Researcher: What does the starting minibinder touch on its target, the damage-inducible protein DinB from Bacillaceae?

Target sequence: MEGVVFIFTYRNDVRKILIPYLQKLSPQQWNADAYHNTISWVIEHMAQTEDYWVFQIGLSEESRLSGSDQNPLEQYLQIRKETDQVLQSLQANDWDKLVDVPDFSDGWKPPSEPTIRWLFHHVYSHEAYHAGQIGVIAKLNGFKGPLF

Starting binder: RSFRLPESEDELEDFYAELEEVVLGDDEDRDDLGAYIDNLNSEDKERFIRFLEIGAKSGELNEEVFQELYGVLLH

Modeller: All the structures and changes in binding here are predictions, not measurements. The binder's fourth helix and tail lie against the target's helical residues His45, Gln48, Thr49 and Tyr52 and its loop from Asp103 to Trp108. Its third helix meets the target's His36, Asn37, Thr38 and Trp41, while its first two helices touch the target's Ser105.

Researcher: What happens with lysine in place of the binder's Arg30, lysine in place of Leu69 and glutamate in place of Val72?

Modeller: Arg30 rests on the target's Ser105, Leu69 grazes it, and Val72 sits against the target's Asp106. This candidate is predicted to weaken binding. It has no reliable pose, so repulsion between Glu72 and Asp106 is only one possible cause.

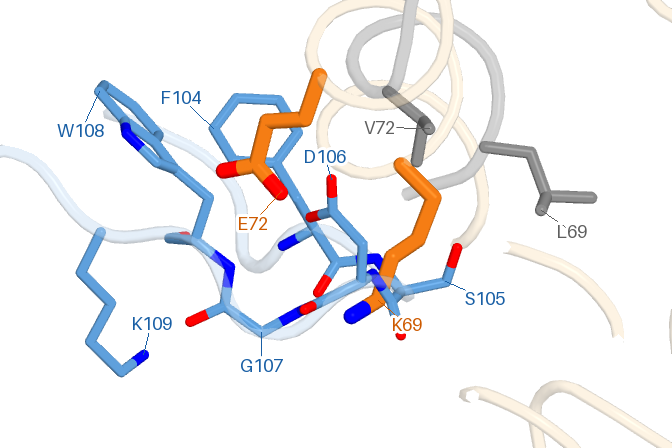
Glutamate in place of Val72 and lysine in place of Leu69, overlaid on the earlier pose near the target's Ser105 and Asp106, with old side chains gray, new ones orange and target residues blue. These views use one predicted model apiece and draw its polar contacts as dashes; the text goes by what most predictions agree on, which may be fewer bonds.

Researcher: And arginine in place of Leu40, tyrosine in place of Glu68 and isoleucine in place of Leu74?

Modeller: Leu40 brushes the target's His36, Glu68 contacts its Asp103 to Ser105, and Leu74 lies on its Gln48 and Tyr52. Predicted affinity is lower, again without a dependable pose. Isoleucine branches near the backbone and may fit poorly, but any of the mutations could be responsible.

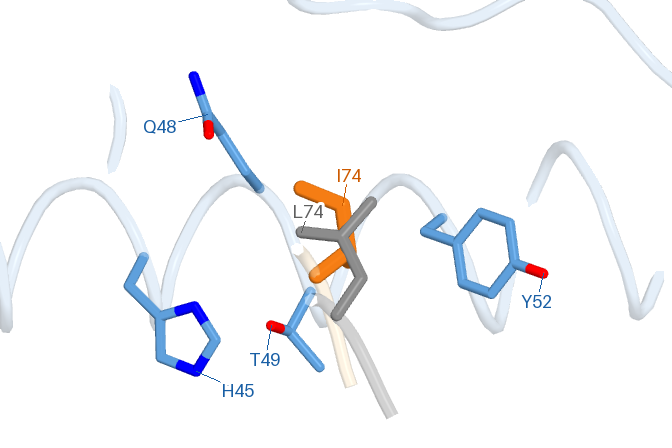
Isoleucine in place of Leu74, by the target's Gln48, Thr49 and Tyr52.

Researcher: What about serine in place of Glu46 and arginine in place of Glu68?

Modeller: These glutamates sit near the target's Glu44 and Asp103, respectively. The pair is predicted to strengthen binding, giving the best design so far. Ser46 makes little contact, while Arg68 forms a salt bridge with Asp103 and hydrogen-bonds to its backbone. Relief of charge repulsion at either site probably helps.

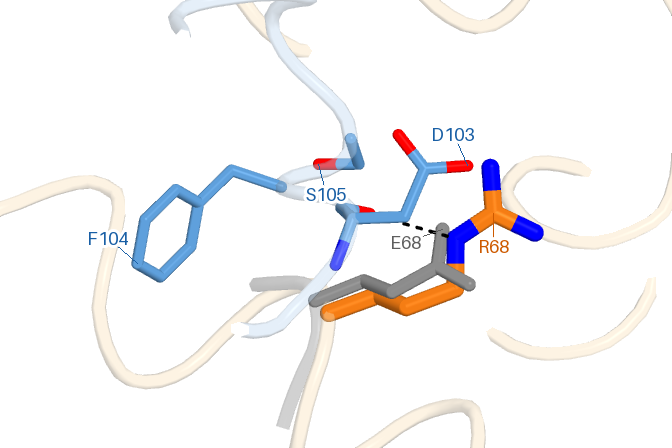
Arginine in place of Glu68, by the target's Asp103, Phe104 and Ser105.

Researcher: On that design, how does tyrosine in place of Leu69 fare?

Modeller: Leu69 only skims the target's Ser105. The result is a predicted loss. Tyr69 presses on Ser105, but the binder's Val23 and Arg30 lose their contact there, and Arg68 loses its bond to the target's Asp103 backbone. The ring may displace its neighbours.

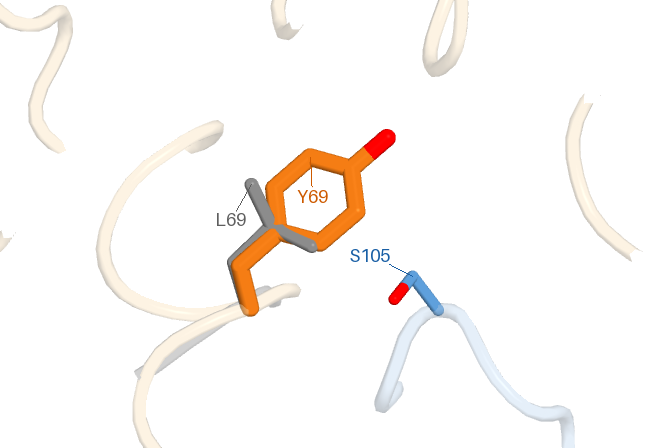
Tyrosine in place of Leu69, by the target's Ser105.

Researcher: And glutamine in place of Gly71?

Modeller: Gly71 lightly touches the target's Tyr52 and Phe104. Predicted affinity is far lower, and no trustworthy pose emerges. There is probably too little room for glutamine beside those rings.

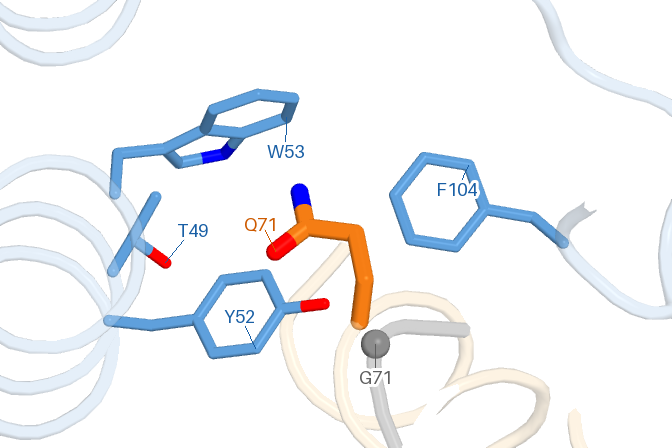
Glutamine in place of Gly71, by the target's Tyr52, Trp53 and Phe104.

Researcher: What does isoleucine in place of Gly34 do?

Modeller: Gly34, in the second helix, has no lasting target contact. The mutation is predicted to boost binding and is carried forward. Ile34 lies against the target's Ser105 and Asp106, and the binder's Val72 now reaches Ser105 too. That packing seems to outweigh losing the binder's Val23 contact and Arg68 salt bridge.

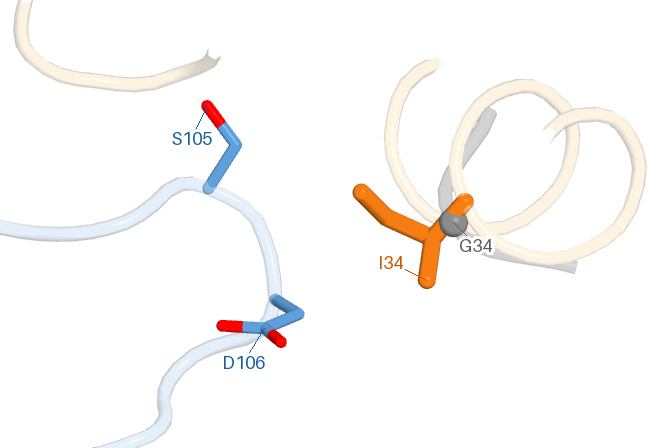
Isoleucine in place of Gly34, by the target's Ser105 and Asp106.

Researcher: How about methionine in place of Lys45?

Modeller: Lys45 hydrogen-bonds to the target's Asn37 and lies along its Trp41. This is predicted to diminish binding. Methionine keeps the packing but loses the hydrogen bond, suggesting that lysine's polar tip matters.

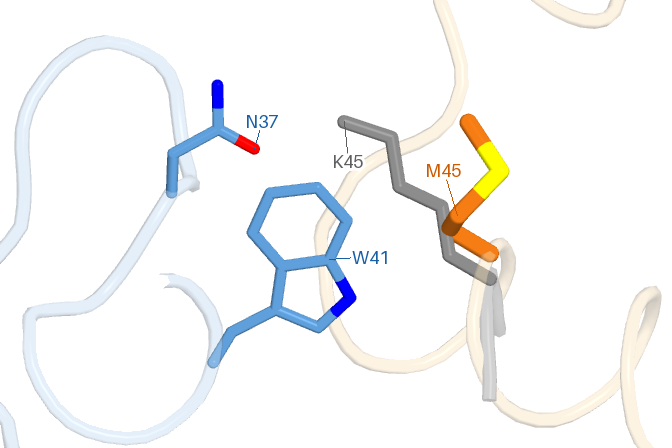
Methionine in place of Lys45, by the target's Asn37 and Trp41.

Researcher: And methionine in place of Arg68 with arginine in place of Leu74?

Modeller: Arg68 bonds to the target's Asp103 backbone and Ser105, while Leu74 rests on its Gln48 and Tyr52. Together the mutations bring a predicted loss. Arg74 keeps the packing and adds hydrogen bonds to the target's Gln48 and Trp53, but Met68 drops the Asp103 bond. Removing a positive charge near the acidic loop, or partly burying one at 74, could be the cost.

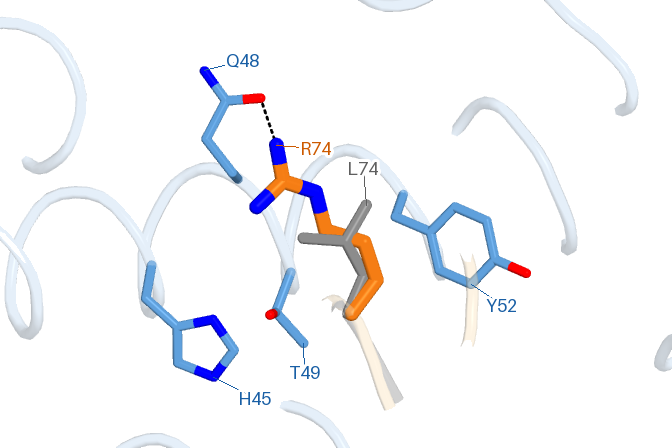
Arginine in place of Leu74, by the target's Gln48, Thr49 and Tyr52.

Researcher: What comes of threonine in place of Arg30 and arginine in place of Ala56?

Modeller: Arg30 now just grazes the target's Ser105, and Ala56 has no consistent partner. Predicted affinity is higher, so this becomes the best design so far. Thr30 grazes Ser105 too, Arg56 brushes the target's Gln56, and the binder's Arg68 loses some hydrogen bonding. These contacts don't explain the gain.

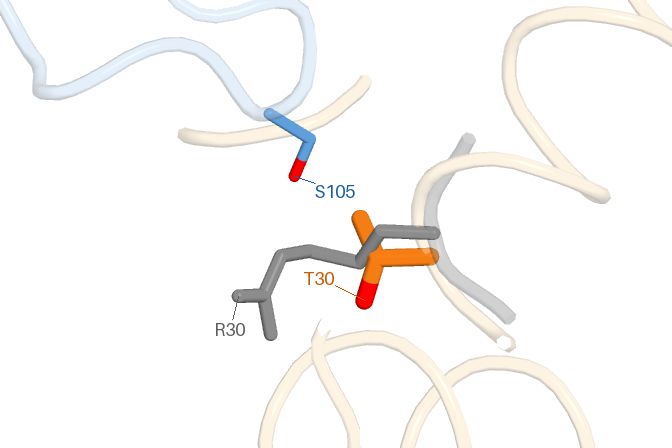
Threonine in place of Arg30, by the target's Ser105.

Researcher: And glutamate in place of Ser42 with glutamine in place of Glu53?

Modeller: Ser42 hydrogen-bonds to the target's backbone at His36 and Thr38, and Glu53 to the target's Ser66. The candidate is predicted to weaken binding. Glu42 holds Thr38 but not His36, Gln53 lets go of Ser66, and the binder's Lys45 loses its contacts. The longer side chain at 42 may unsettle this patch, though either mutation could contribute.

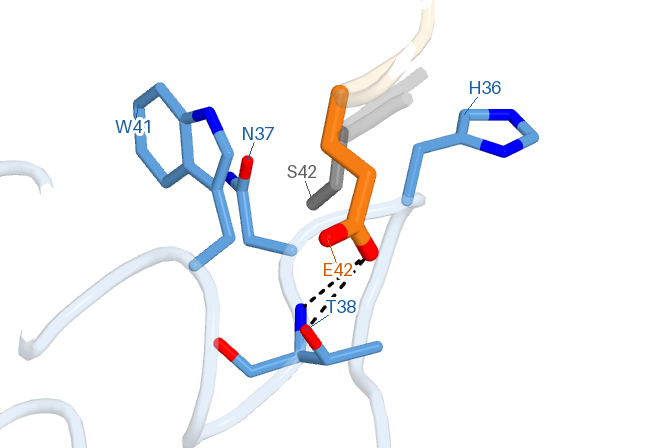
Glutamate in place of Ser42, by the target's His36, Thr38 and Trp41.

Researcher: What about histidine in place of Gln67, phenylalanine in place of Leu73 and methionine in place of Leu74?

Modeller: Gln67 touches the target's Pro102, Leu73's backbone bonds to its His45, and Leu74 lies on its Gln48 and Tyr52. This is a predicted gain, and all three are kept. His67 adds packing and a hydrogen bond with Tyr52, while Phe73 retains the backbone bond. Met74 adds packing on the target's Thr49 and a backbone bond to its Trp53. The binder's Arg56 also bonds to the target's Gln56, although the bond to the target's Ser66 goes. A closer fit around Tyr52 is plausible, but no single mutation can be credited.

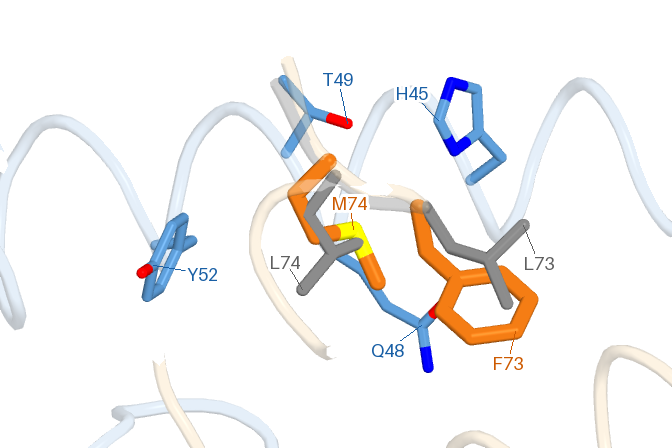
Methionine in place of Leu74 and phenylalanine in place of Leu73, by the target's His45, Gln48, Thr49 and Tyr52.

Researcher: How do phenylalanine in place of Ser42 and tyrosine in place of Lys45 fare?

Modeller: The original residues hydrogen-bond to the target's loop from His36 to Thr38 and touch its Trp41. The predicted loss is large. Both rings lie on Trp41, and Phe42 on His36, but those hydrogen bonds vanish. Packing apparently cannot replace them.

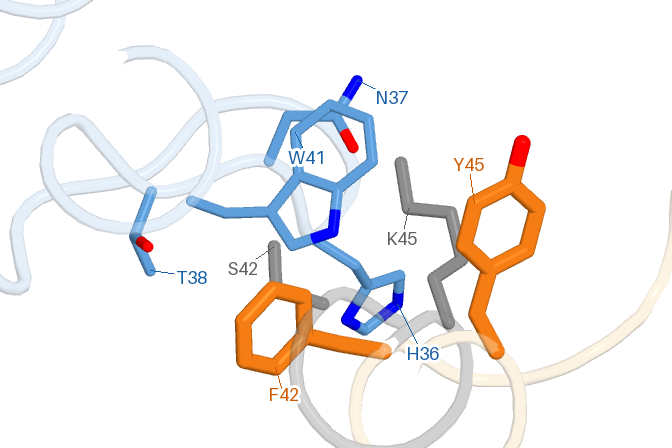
Phenylalanine in place of Ser42 and tyrosine in place of Lys45, by the target's His36, Asn37 and Trp41.

Researcher: And histidine in place of Thr30, serine in place of Asn39 and glutamine in place of Leu69?

Modeller: Thr30 and Leu69 skim the target's Ser105, and Asn39 its His36. This is predicted to diminish binding sharply. His30 and Gln69 both hydrogen-bond to Ser105, while the binder's Ile34 loses its packing there. The new bonds may not repay the cost of stripping water from polar groups.

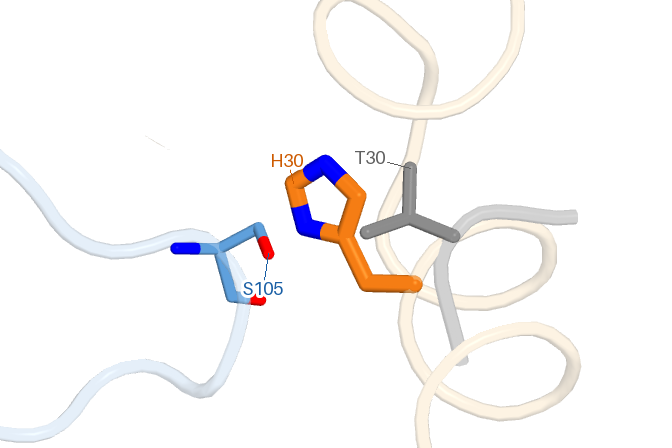
Histidine in place of Thr30, by the target's Ser105.

Researcher: What about glutamate in place of Asn39, tyrosine in place of Leu40 and glutamine in place of Lys45?

Modeller: Asn39 and Leu40 brush the target's His36, and Lys45 holds its Asn37 and Trp41. Predicted affinity is much lower. Glu39 and Tyr40 make no stable contact, Gln45 hardly reaches lysine's partners, and the binder's Ser42 loses its bond to the target's Thr38. A looser hold on this patch is the likely cause.

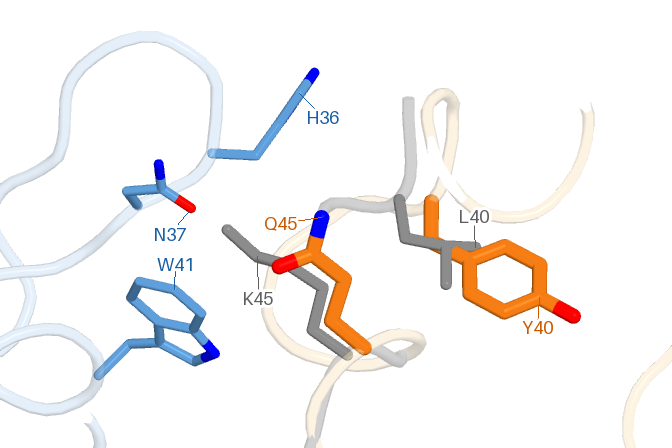
Glutamine in place of Lys45 and tyrosine in place of Leu40, by the target's His36, Asn37 and Trp41.

Researcher: And alanine in place of Ile49?

Modeller: Ile49 makes glancing contact with the target's Gln48. Shortening it is predicted to weaken binding. Ala49 loses that touch, which explains little, so isoleucine may also support the binder's own fold.

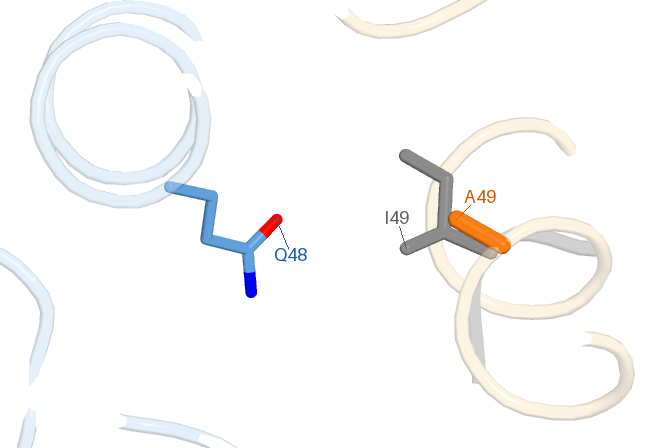
Alanine in place of Ile49, by the target's Gln48.

Researcher: What happens with tyrosine in place of Ile34 and valine in place of Leu40?

Modeller: Ile34 lies on the target's Ser105 and Asp106, and Leu40 grazes its His36. They give way to a large predicted loss. Tyr34 touches Ser105 and bonds to its backbone but leaves Asp106, and Val40 has no regular contact. The ring may suit this loop less well, though valine's effect can't be separated.

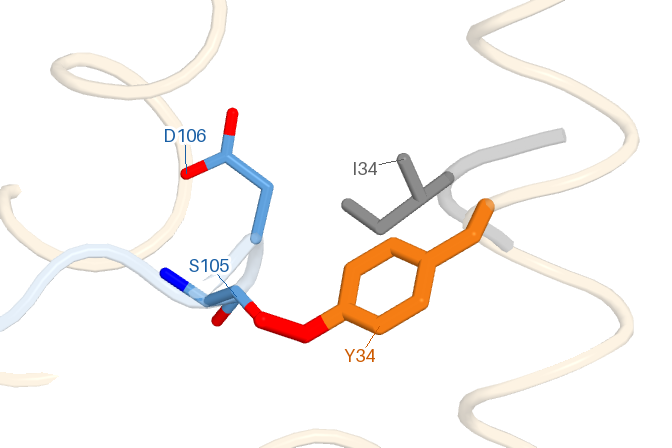
Tyrosine in place of Ile34, by the target's Ser105 and Asp106.

Researcher: How about valine in place of Phe66?

Modeller: Phe66 only brushes the target's Tyr52 and Gln56. The mutation is predicted to weaken binding greatly. Val66 makes no steady contact, the binder's His67 loses Tyr52, and its Arg56 loses the Gln56 bond. Phenylalanine probably holds those neighbours in position.

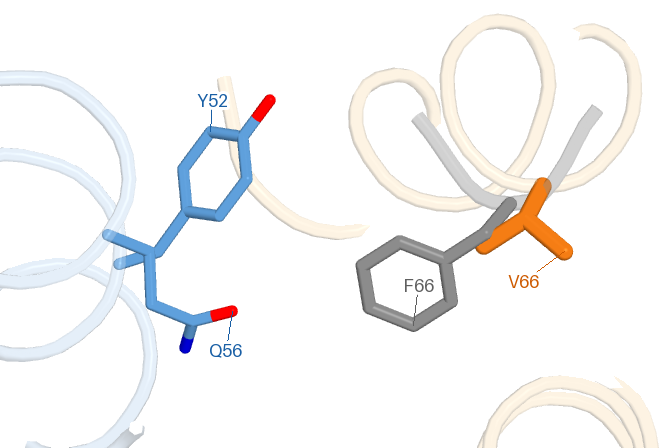
Valine in place of Phe66, by the target's Tyr52 and Gln56.

Researcher: And arginine in place of Lys45?

Modeller: Lys45 still bonds to the target's Asn37 and rests on its Trp41. Predicted affinity is essentially unchanged, so lysine stays. Arg45 keeps both contacts and bonds to the target's His36 backbone, and the binder's Ser46 bonds to Trp41. However, the binder's Ser42 loses its hydrogen bonds, so the changes may cancel.

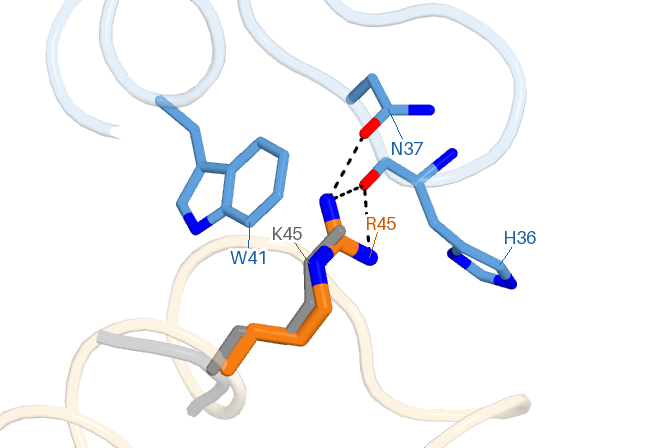
Arginine in place of Lys45, by the target's His36, Asn37 and Trp41.

Researcher: Which design ranks highest overall?

Modeller: It is the one carrying Thr30, Ile34, Ser46, Arg56, His67, Arg68, Phe73 and Met74. Its predicted affinity is far higher than the starting design's, and its interface is modelled with confidence.

Final binder: RSFRLPESEDELEDFYAELEEVVLGDDEDTDDLIAYIDNLNSEDKSRFIRFLEIGRKSGELNEEVFHRLYGVFMH

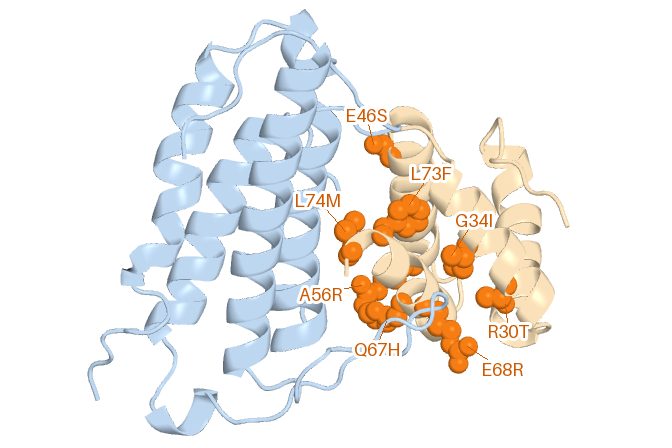
The whole final complex, with the target pale blue, the binder pale orange and side chains that differ from the start as orange spheres.

Researcher: What does this target want from a binder?

Modeller: The predictions favor contact with three patches. At the target's His36 to Trp41, they favor a small hydrogen-bonding serine at binder position 42 and a long, positive lysine or arginine at 45.

Around the target's Tyr52, they favor glycine at binder position 71, with Phe66 and Ile49 as likely supports. The binder's His67, Tyr70 and Met74 supply aromatic and flexible hydrophobic packing, and its Arg56 reaches the target's Gln56.

At the target's acidic loop, they favor isoleucine at binder position 34, with the binder's Val72 and His75 packing against the same loop. Serine at 46 and arginine at 68 are favored as a pair over glutamates that face the target's acids.

They argue against like charges at those sites, added bulk at 42 or 71, an uncharged residue at 45, and smaller side chains at 49 or 66. Every candidate replacing the binder's Leu69 also brings a predicted loss. An extra hydrogen bond is no assurance of a predicted gain when existing contacts are lost in exchange.